# Mutating a minibinder against a Campylobacter RNA methyltransferase substrate-binding domain-containing protein

Target sequence: MIIYGKQLFLHIIKNYKKNVKTVYLAKECDKALFSQIVGVGAPIKRVDNQKAQALARGGNHQGFLAEVKEFEFKSIDEIKKQNFIAVLCGLSDVGNIGAIVRTAYALGCGGIVVVAKNLAMEGILRASSAAAYEANIALVED

Starting binder: SRADALIAELARLGPNVLVFRPKKVVAVGGKDPLFRADASYDPETNRLRVRFTSRDPELAARLNEAFGLDQ

Structure prediction before any mutation:
Amino acid sequence: MIIYGKQLFLHIIKNYKKNVKTVYLAKECDKALFSQIVGVGAPIKRVDNQKAQALARGGNHQGFLAEVKEFEFKSIDEIKKQNFIAVLCGLSDVGNIGAIVRTAYALGCGGIVVVAKNLAMEGILRASSAAAYEANIALVED
Amino acid sequence: SRADALIAELARLGPNVLVFRPKKVVAVGGKDPLFRADASYDPETNRLRVRFTSRDPELAARLNEAFGLDQ
Repeated sequence: MIIYGKQLFLHIIKNYKKNVKTVYLAKECDKALFSQIVGVGAPIKRVDNQKAQALARGGNHQGFLAEVKEFEFKSIDEIKKQNFIAVLCGLSDVGNIGAIVRTAYALGCGGIVVVAKNLAMEGILRASSAAAYEANIALVED
Repeated sequence: SRADALIAELARLGPNVLVFRPKKVVAVGGKDPLFRADASYDPETNRLRVRFTSRDPELAARLNEAFGLDQ
């Protein structure tokens, strides 16, 4: 999946660099930032703004994008072992889902079940400030 | 529904469960409940009101701050 935007990009390369498959740069950056990006150890591809816009699907990329590993959902059985569980039913707003994930994780929630057909996980990572990588999340279709 | 069946199963297993729906949040189950949630929908303001209580007042305060009114 493609993540984008300077704030999320910097957070991912600092704290989750093992998840980074490819870095895309559509903007010049200073030496200190470029050294940090090189330190990720993933391939760096320079792209023009048109390609960056297409990768971001029209989102505000600010010249910083990465391909990251696909999100791995936990099984329901792993969630059932937890002592504090959140179940998100019928929610469609990615911002709301991500805010709940971030806050539930911070409160000690050990498992989160999302009832949906699919999730825009790049949006969930953005809205949760990447807390979705730390949380145990299962996806269940109703 | 399949979601309702899952929630009922979780309630039988005994963990603390918060269920988030578009217009309400509820606490379900728990052999040793950490918290309780009372939720109502206010149709005049189109807002969800949720109040958490707990034998741990710090947890109740954190839950009300995080998931209380205007969630």

All structures here were generated by a model, and the effects on binding were predicted from those interfaces rather than measured.

1. The first candidate was N16->G/R21->D, both in the binder's first strand. N16 had paired through its backbone with target N83 and I85, while R21 lay against target C89. The candidate was a far poorer predicted binder than the parent, the starting design. No reliable bound arrangement emerged. Glycine may have loosened the strand, or aspartate, a poor strand former, may have disrupted it.

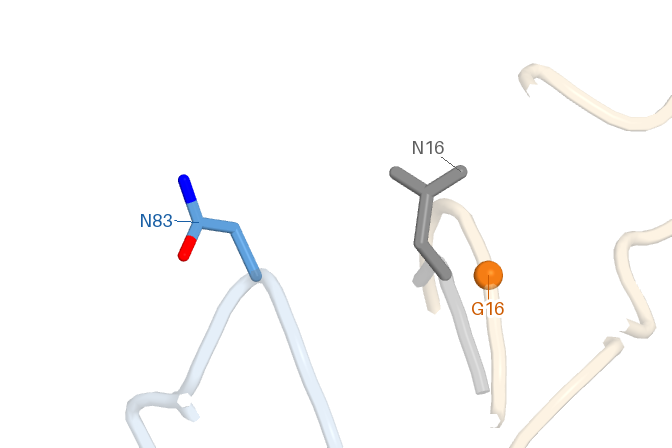
N16->G near target N83, with the old side chain in gray, the new one in orange and target residues in blue. Here and below, any dashes link polar atoms that lie close in one sampled model; the text follows the consensus of the predictions, so the two can differ.

2. R62->L replaced an arginine in the binder's second helix that hydrogen-bonded to the backbone of target A106 and rested on L107. It was predicted to impair binding severely. Leucine lost the hydrogen bond and only grazed L107, while binder L18 and F20 came away from target F84 and A86. Those wider losses suggested a shifted fit in this parent.

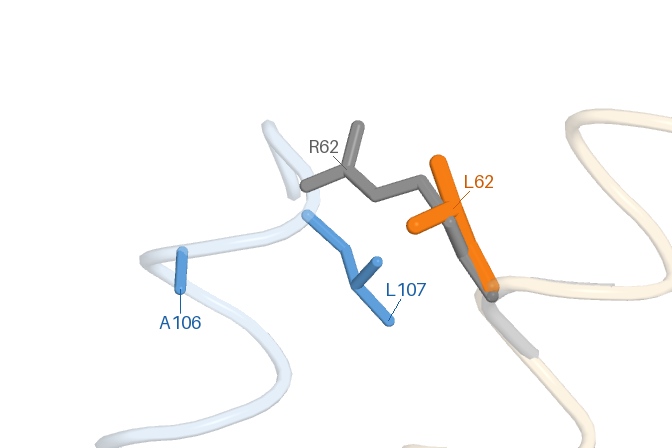
R62->L beside target A106 and L107.

3. In V19->K/F35->L, the old strand valine had only brushed target V87 and C89, and the loop phenylalanine had leaned on target F84. This candidate was predicted to bind much more weakly, and the model could not place it with confidence. A charge in the strand or the loss of an aromatic partner for F84 could have been responsible.

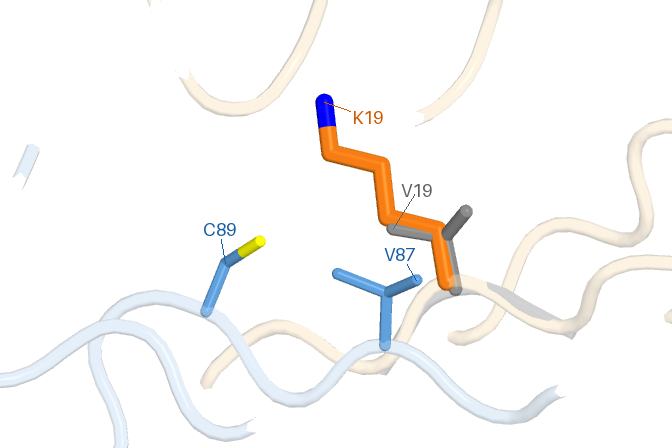
V19->K with target V87 and C89.

4. F67->T shortened a second-helix side chain that covered target T103, A104 and L107. The mutation was expected to hurt. Threonine reached only T103, and binder R62 lost its hydrogen bond to target A106, although binder L63 picked up L107. A small polar residue probably could not cover this largely nonpolar helical surface as the ring had.

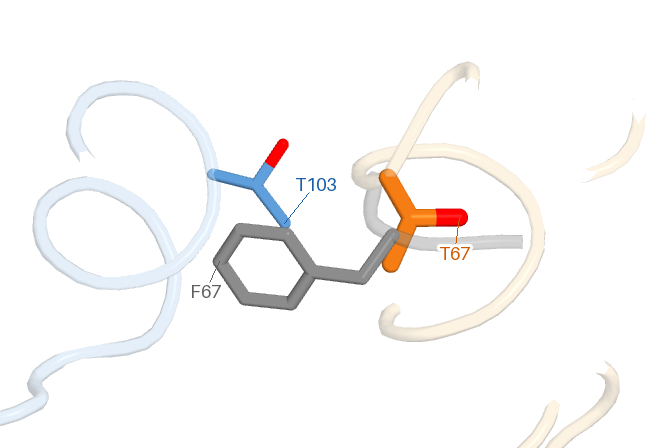
F67->T near target T103, with the old binder laid onto the new pose.

5. F20->H/F67->Y exchanged two phenylalanines for more polar rings. F20 had touched target A86, L88 and I100 while pairing with the backbone of V87 and C89, and F67 had covered target T103, A104 and L107. The result was a much poorer predicted binder. H20 kept the pairing but lost A86, and Y67 lost A104. Burying polar groups was a plausible cost, though the share of each mutation was unknown.

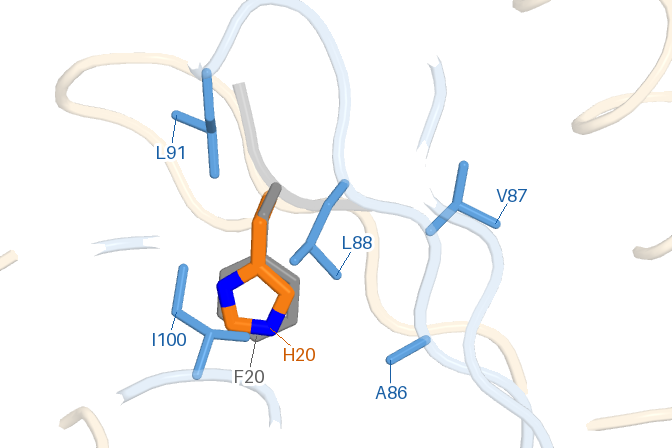
F20->H among target A86, V87, L88, L91 and I100.

6. L10->F/A66->G altered both binder helices. L10, in the first, had contacted target K80 and I85, whereas A66, in the second, had only skimmed target T103 and L107. The pair was predicted to improve binding and became the parent. F10 kept the leucine's partners and added I76, I79, V87 and V113, while G66 just brushed T103. Binder L6 gained target V140, and F20 gave up A86. The ring probably filled a hydrophobic pocket between a target helix and the sheet more completely, but neither mutation was tested alone.

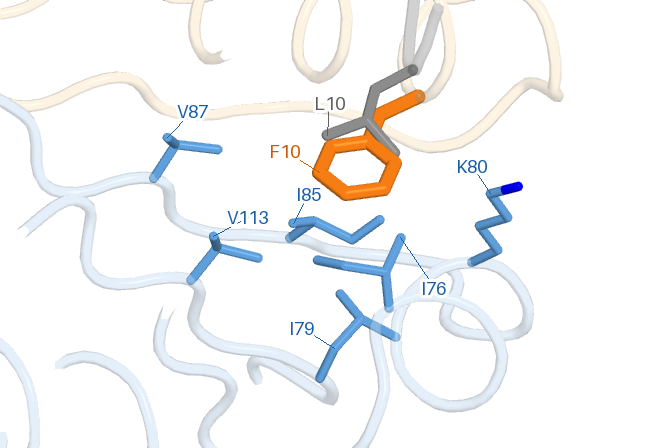
L10->F among target I76, I79, K80, I85, V87 and V113.

7. Next came L18->Q/R62->Y. Strand residue L18 had touched target F84 and paired with the backbone of I85 and V87, and R62 had engaged target A106 and L107. Together the mutations were expected to hurt badly. The model found no dependable pose. A polar amide in a hydrophobic strand position was one suspect, and a rigid ring in place of the flexible arginine was another.

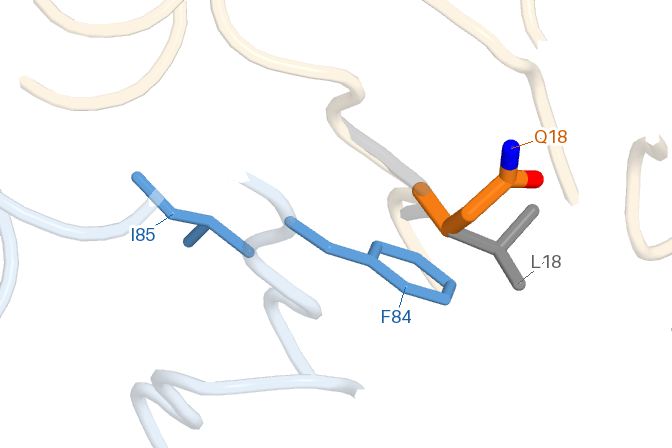
L18->Q next to target F84 and I85.

8. E44->A removed a charge from a binder loop that had no consistent contact with the target. Predicted binding was essentially unchanged, and the parent was kept. Alanine made no lasting contact either, as would be expected of a position away from the interface.

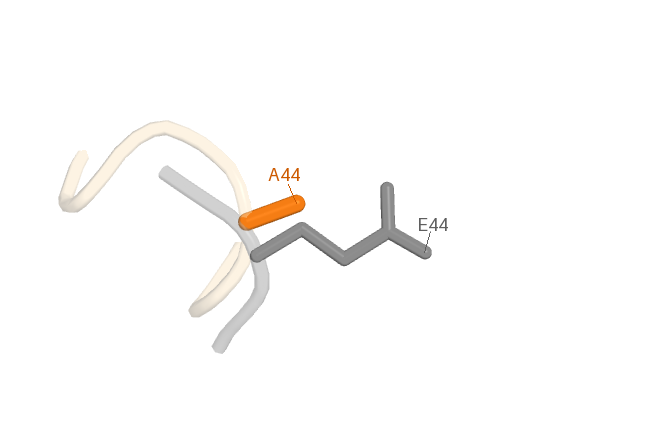
E44->A, with no target residue close enough to be drawn.

9. L6->Y/F10->Y put two tyrosines on the first helix, where L6 had touched target I76 and V140 and F10 had filled the neighboring pocket. The candidate was predicted to bind more weakly. Y6 lost I76, and Y10 no longer reached I79 or V87. Binder R2 and E9 also lost packing, though L63 gained target F84. The pocket may have had no good place for a hydroxyl, or Y6 may have been too bulky.

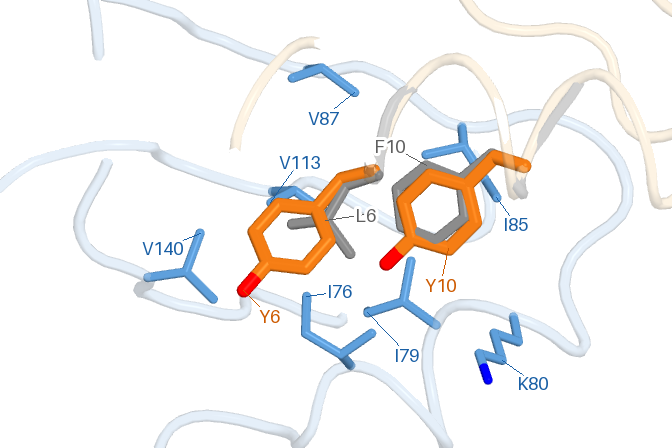
L6->Y/F10->Y with target I76, I79, K80, I85, V87, V113 and V140.

10. F20->R placed a charge in the paired strand, where phenylalanine had rested on target L88 and I100. It was predicted to impair binding. Arginine kept those contacts and the backbone pairing, and even reached target L91, while binder L18 lost target F84. The likely problem was a charged group among hydrophobic side chains, which the extra contact did not offset.

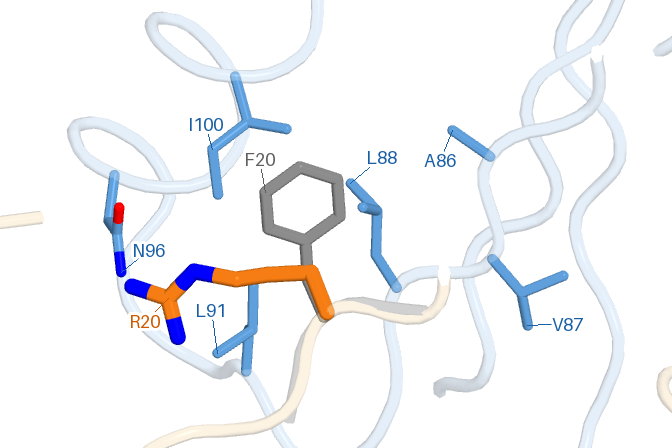
F20->R among target A86, V87, L88, L91, N96 and I100.

11. L18->A trimmed the strand leucine that lay against target F84 and paired with I85 and V87. This made a far poorer predicted binder. Alanine retained all the same partners, so the contacts did not explain the drop. Leucine's bulk may have filled space at the interface or supported the binder's own fold.

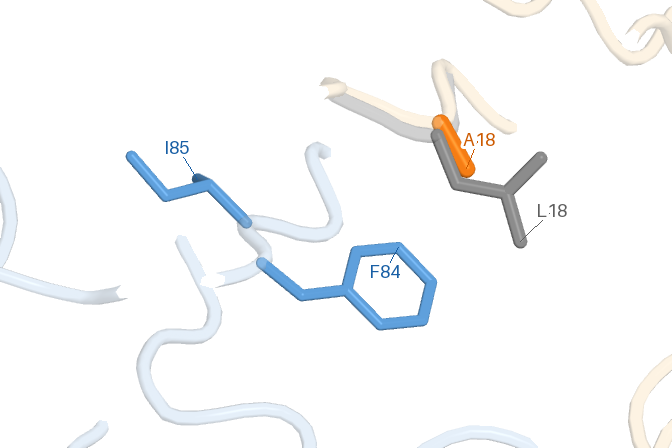
L18->A beside target F84 and I85.

12. With S1->F, an aromatic ring replaced the binder's N-terminal serine, which had made only glancing contact with target D142. The mutation was expected to hurt. F1 settled against target V140 and E141, but binder R2 and L6 both lost V140. The ring seemed to displace existing packing instead of adding to it.

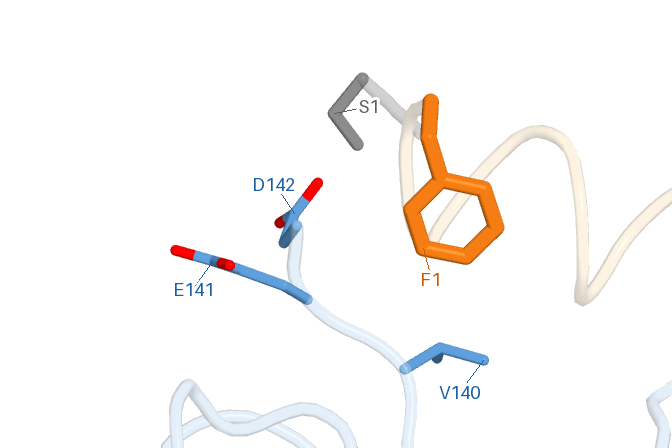
S1->F near target V140, E141 and D142, with the old binder laid onto the new pose.

13. L6->F/G66->T enlarged a residue in each helix. L6 had contacted target I76 and V140, and G66 had scarcely reached target T103. This candidate was predicted to bind far more weakly. F6 kept the leucine's partners and T66 pressed against T103 and L107, but binder R2, R62 and F67 lost their packing with target V140, L107 and I100, respectively. Crowding seemed likely, though it could not be assigned to either mutation.

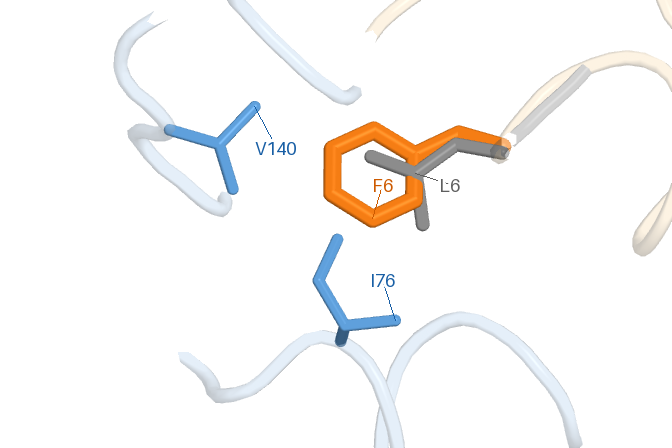
L6->F with target I76 and V140.

14. P15->A changed the loop just before the binder's first strand, where proline touched target N83 and I85. The candidate was a better predicted binder and became the new parent. Alanine kept both contacts and binder L18 lost target F84, so the contacts offered no explanation. Releasing proline's backbone constraint may have let the strand settle more comfortably against the target.

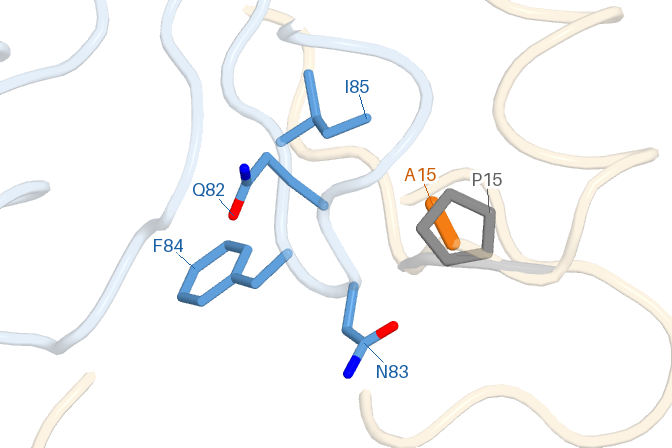
P15->A near target Q82, N83, F84 and I85.

15. F20->R was tried on the parent carrying A15, in which F20 still lay against target L88 and I100. It was again predicted to weaken binding. Arginine held the backbone pairing and touched L88 and L91, but both it and binder F67 lost I100. Since the mutation fared poorly whether or not I100 stayed in contact, a charge in hydrophobic surroundings was the more consistent explanation.

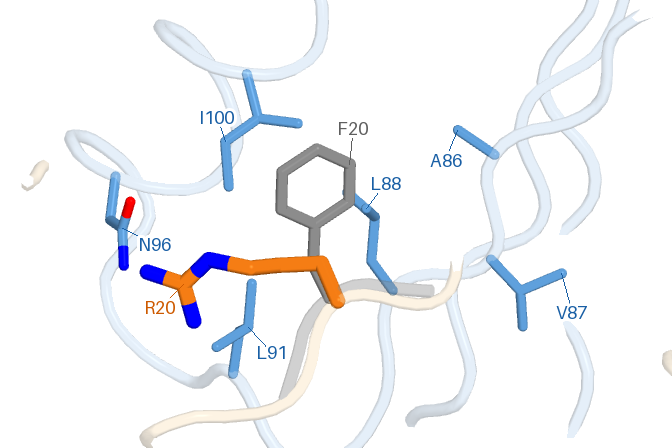
F20->R in the A15 parent, among target A86, V87, L88, L91, N96 and I100.

16. N64->Y introduced a large ring at a second-helix position with no persistent target contact. It gave a poorer predicted binder. Tyrosine did not engage the target either, leaving the contacts uninformative. An effect on the binder's own packing was possible.

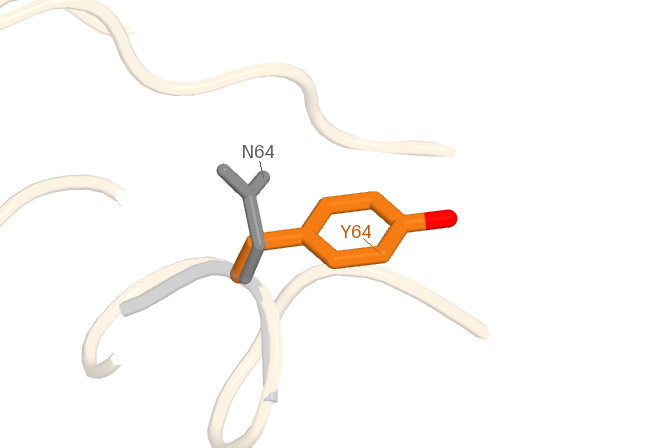
N64->Y, with no target residue near enough to be shown.

17. R62->L was revisited in a parent that now carried F10, A15 and G66, with arginine still bonded to the backbone of target A106 and resting on L107. This time predicted binding stayed about the same, and the mutation was not kept. Leucine lost the hydrogen bond but sat firmly against L107, unlike in candidate 2. Binder R2 traded its hydrogen bond to target E141 for packing against D142. The A106 bond was apparently dispensable here, perhaps because the rest of the interface held its fit.

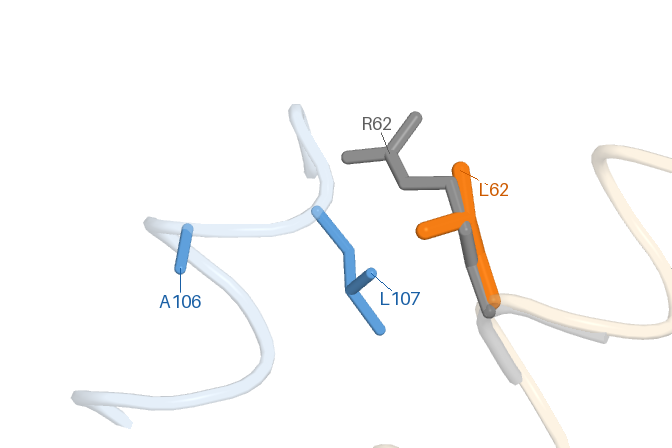
R62->L in the updated parent, beside target A106 and L107.

18. A60->L enlarged a second-helix alanine that made no regular contact with the target. The mutation was predicted to impair binding greatly. Leucine also stayed clear of the target, so any cause was presumably indirect, such as crowding within the binder.

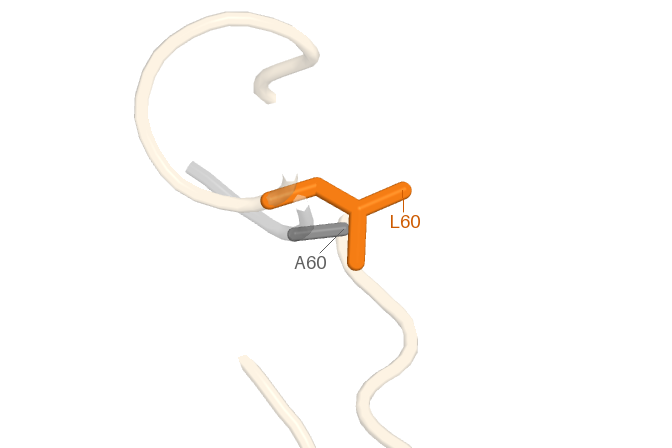
A60->L, with no target residue within drawing range.

19. F20->R/R21->D changed adjacent strand residues. F20 had paired with target V87 and C89 and covered L88 and I100, while R21 had lain against C89. The pair was expected to hurt substantially, and no trustworthy complex was obtained. F20->R alone had done less predicted damage, so aspartate probably added to it, perhaps by destabilizing the strand. Candidate 1 fitted that reading, although R21->D was never tested by itself.

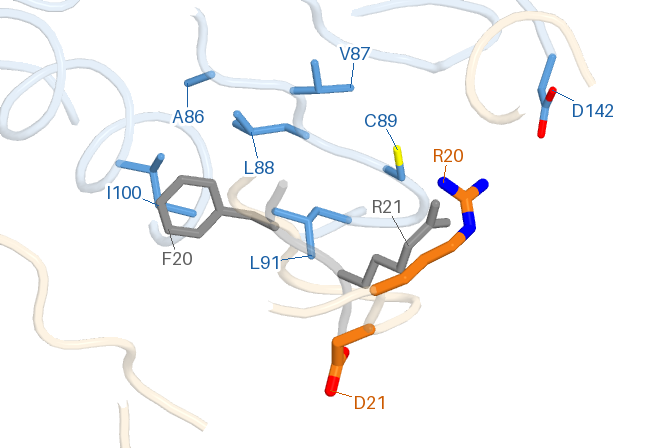
F20->R/R21->D laid onto the earlier design's pose, near target A86, V87, L88, C89, L91, I100 and D142.

The best design overall was candidate 14, carrying L10->F/P15->A/A66->G. It was a far better predicted binder than the starting design, with a confidently modelled interface.

Final binder: SRADALIAEFARLGANVLVFRPKKVVAVGGKDPLFRADASYDPETNRLRVRFTSRDPELAARLNEGFGLDQ

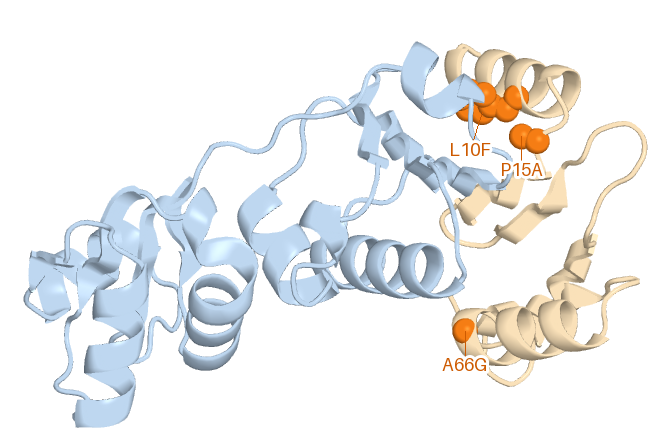
The whole final complex, with the target in pale blue, the binder in pale orange and the side chains that differ from the start as orange spheres.

The predictions favored a binder that extended the target's sheet, with binder positions 16, 18 and 20 pairing along the backbone of target N83, I85, V87 and C89. Hydrophobic side chains suited that strand: leucine at 18, and phenylalanine at 20 against target L88 and I100. Alanine was preferred to proline at position 15 just before it.

On the binder's first helix, the favored design had phenylalanine at 10 in the pocket formed by target I76, I79, K80, I85, V87 and V113, with leucine at 6 beside it. It also kept the salt bridge from binder E9 to target K80 and the hydrogen bonds from binder R2 and A3 to the target's C-terminal end, though these were never mutated. On the second helix, phenylalanine at 67 covered target I100, T103, A104 and L107, next to a small residue at 66. Arginine at 62 was the safer choice, as leucine matched it in only one parent.

The predictions argued against a charge at binder position 20, shrinking 18 or 67, and adding bulk at 1, 60 or 64, even though the last two lay off the interface. Polar rings in the hydrophobic sites, larger residues at 6 and 66, and glycine or aspartate in the paired strand were also disfavored, but only as parts of double mutations.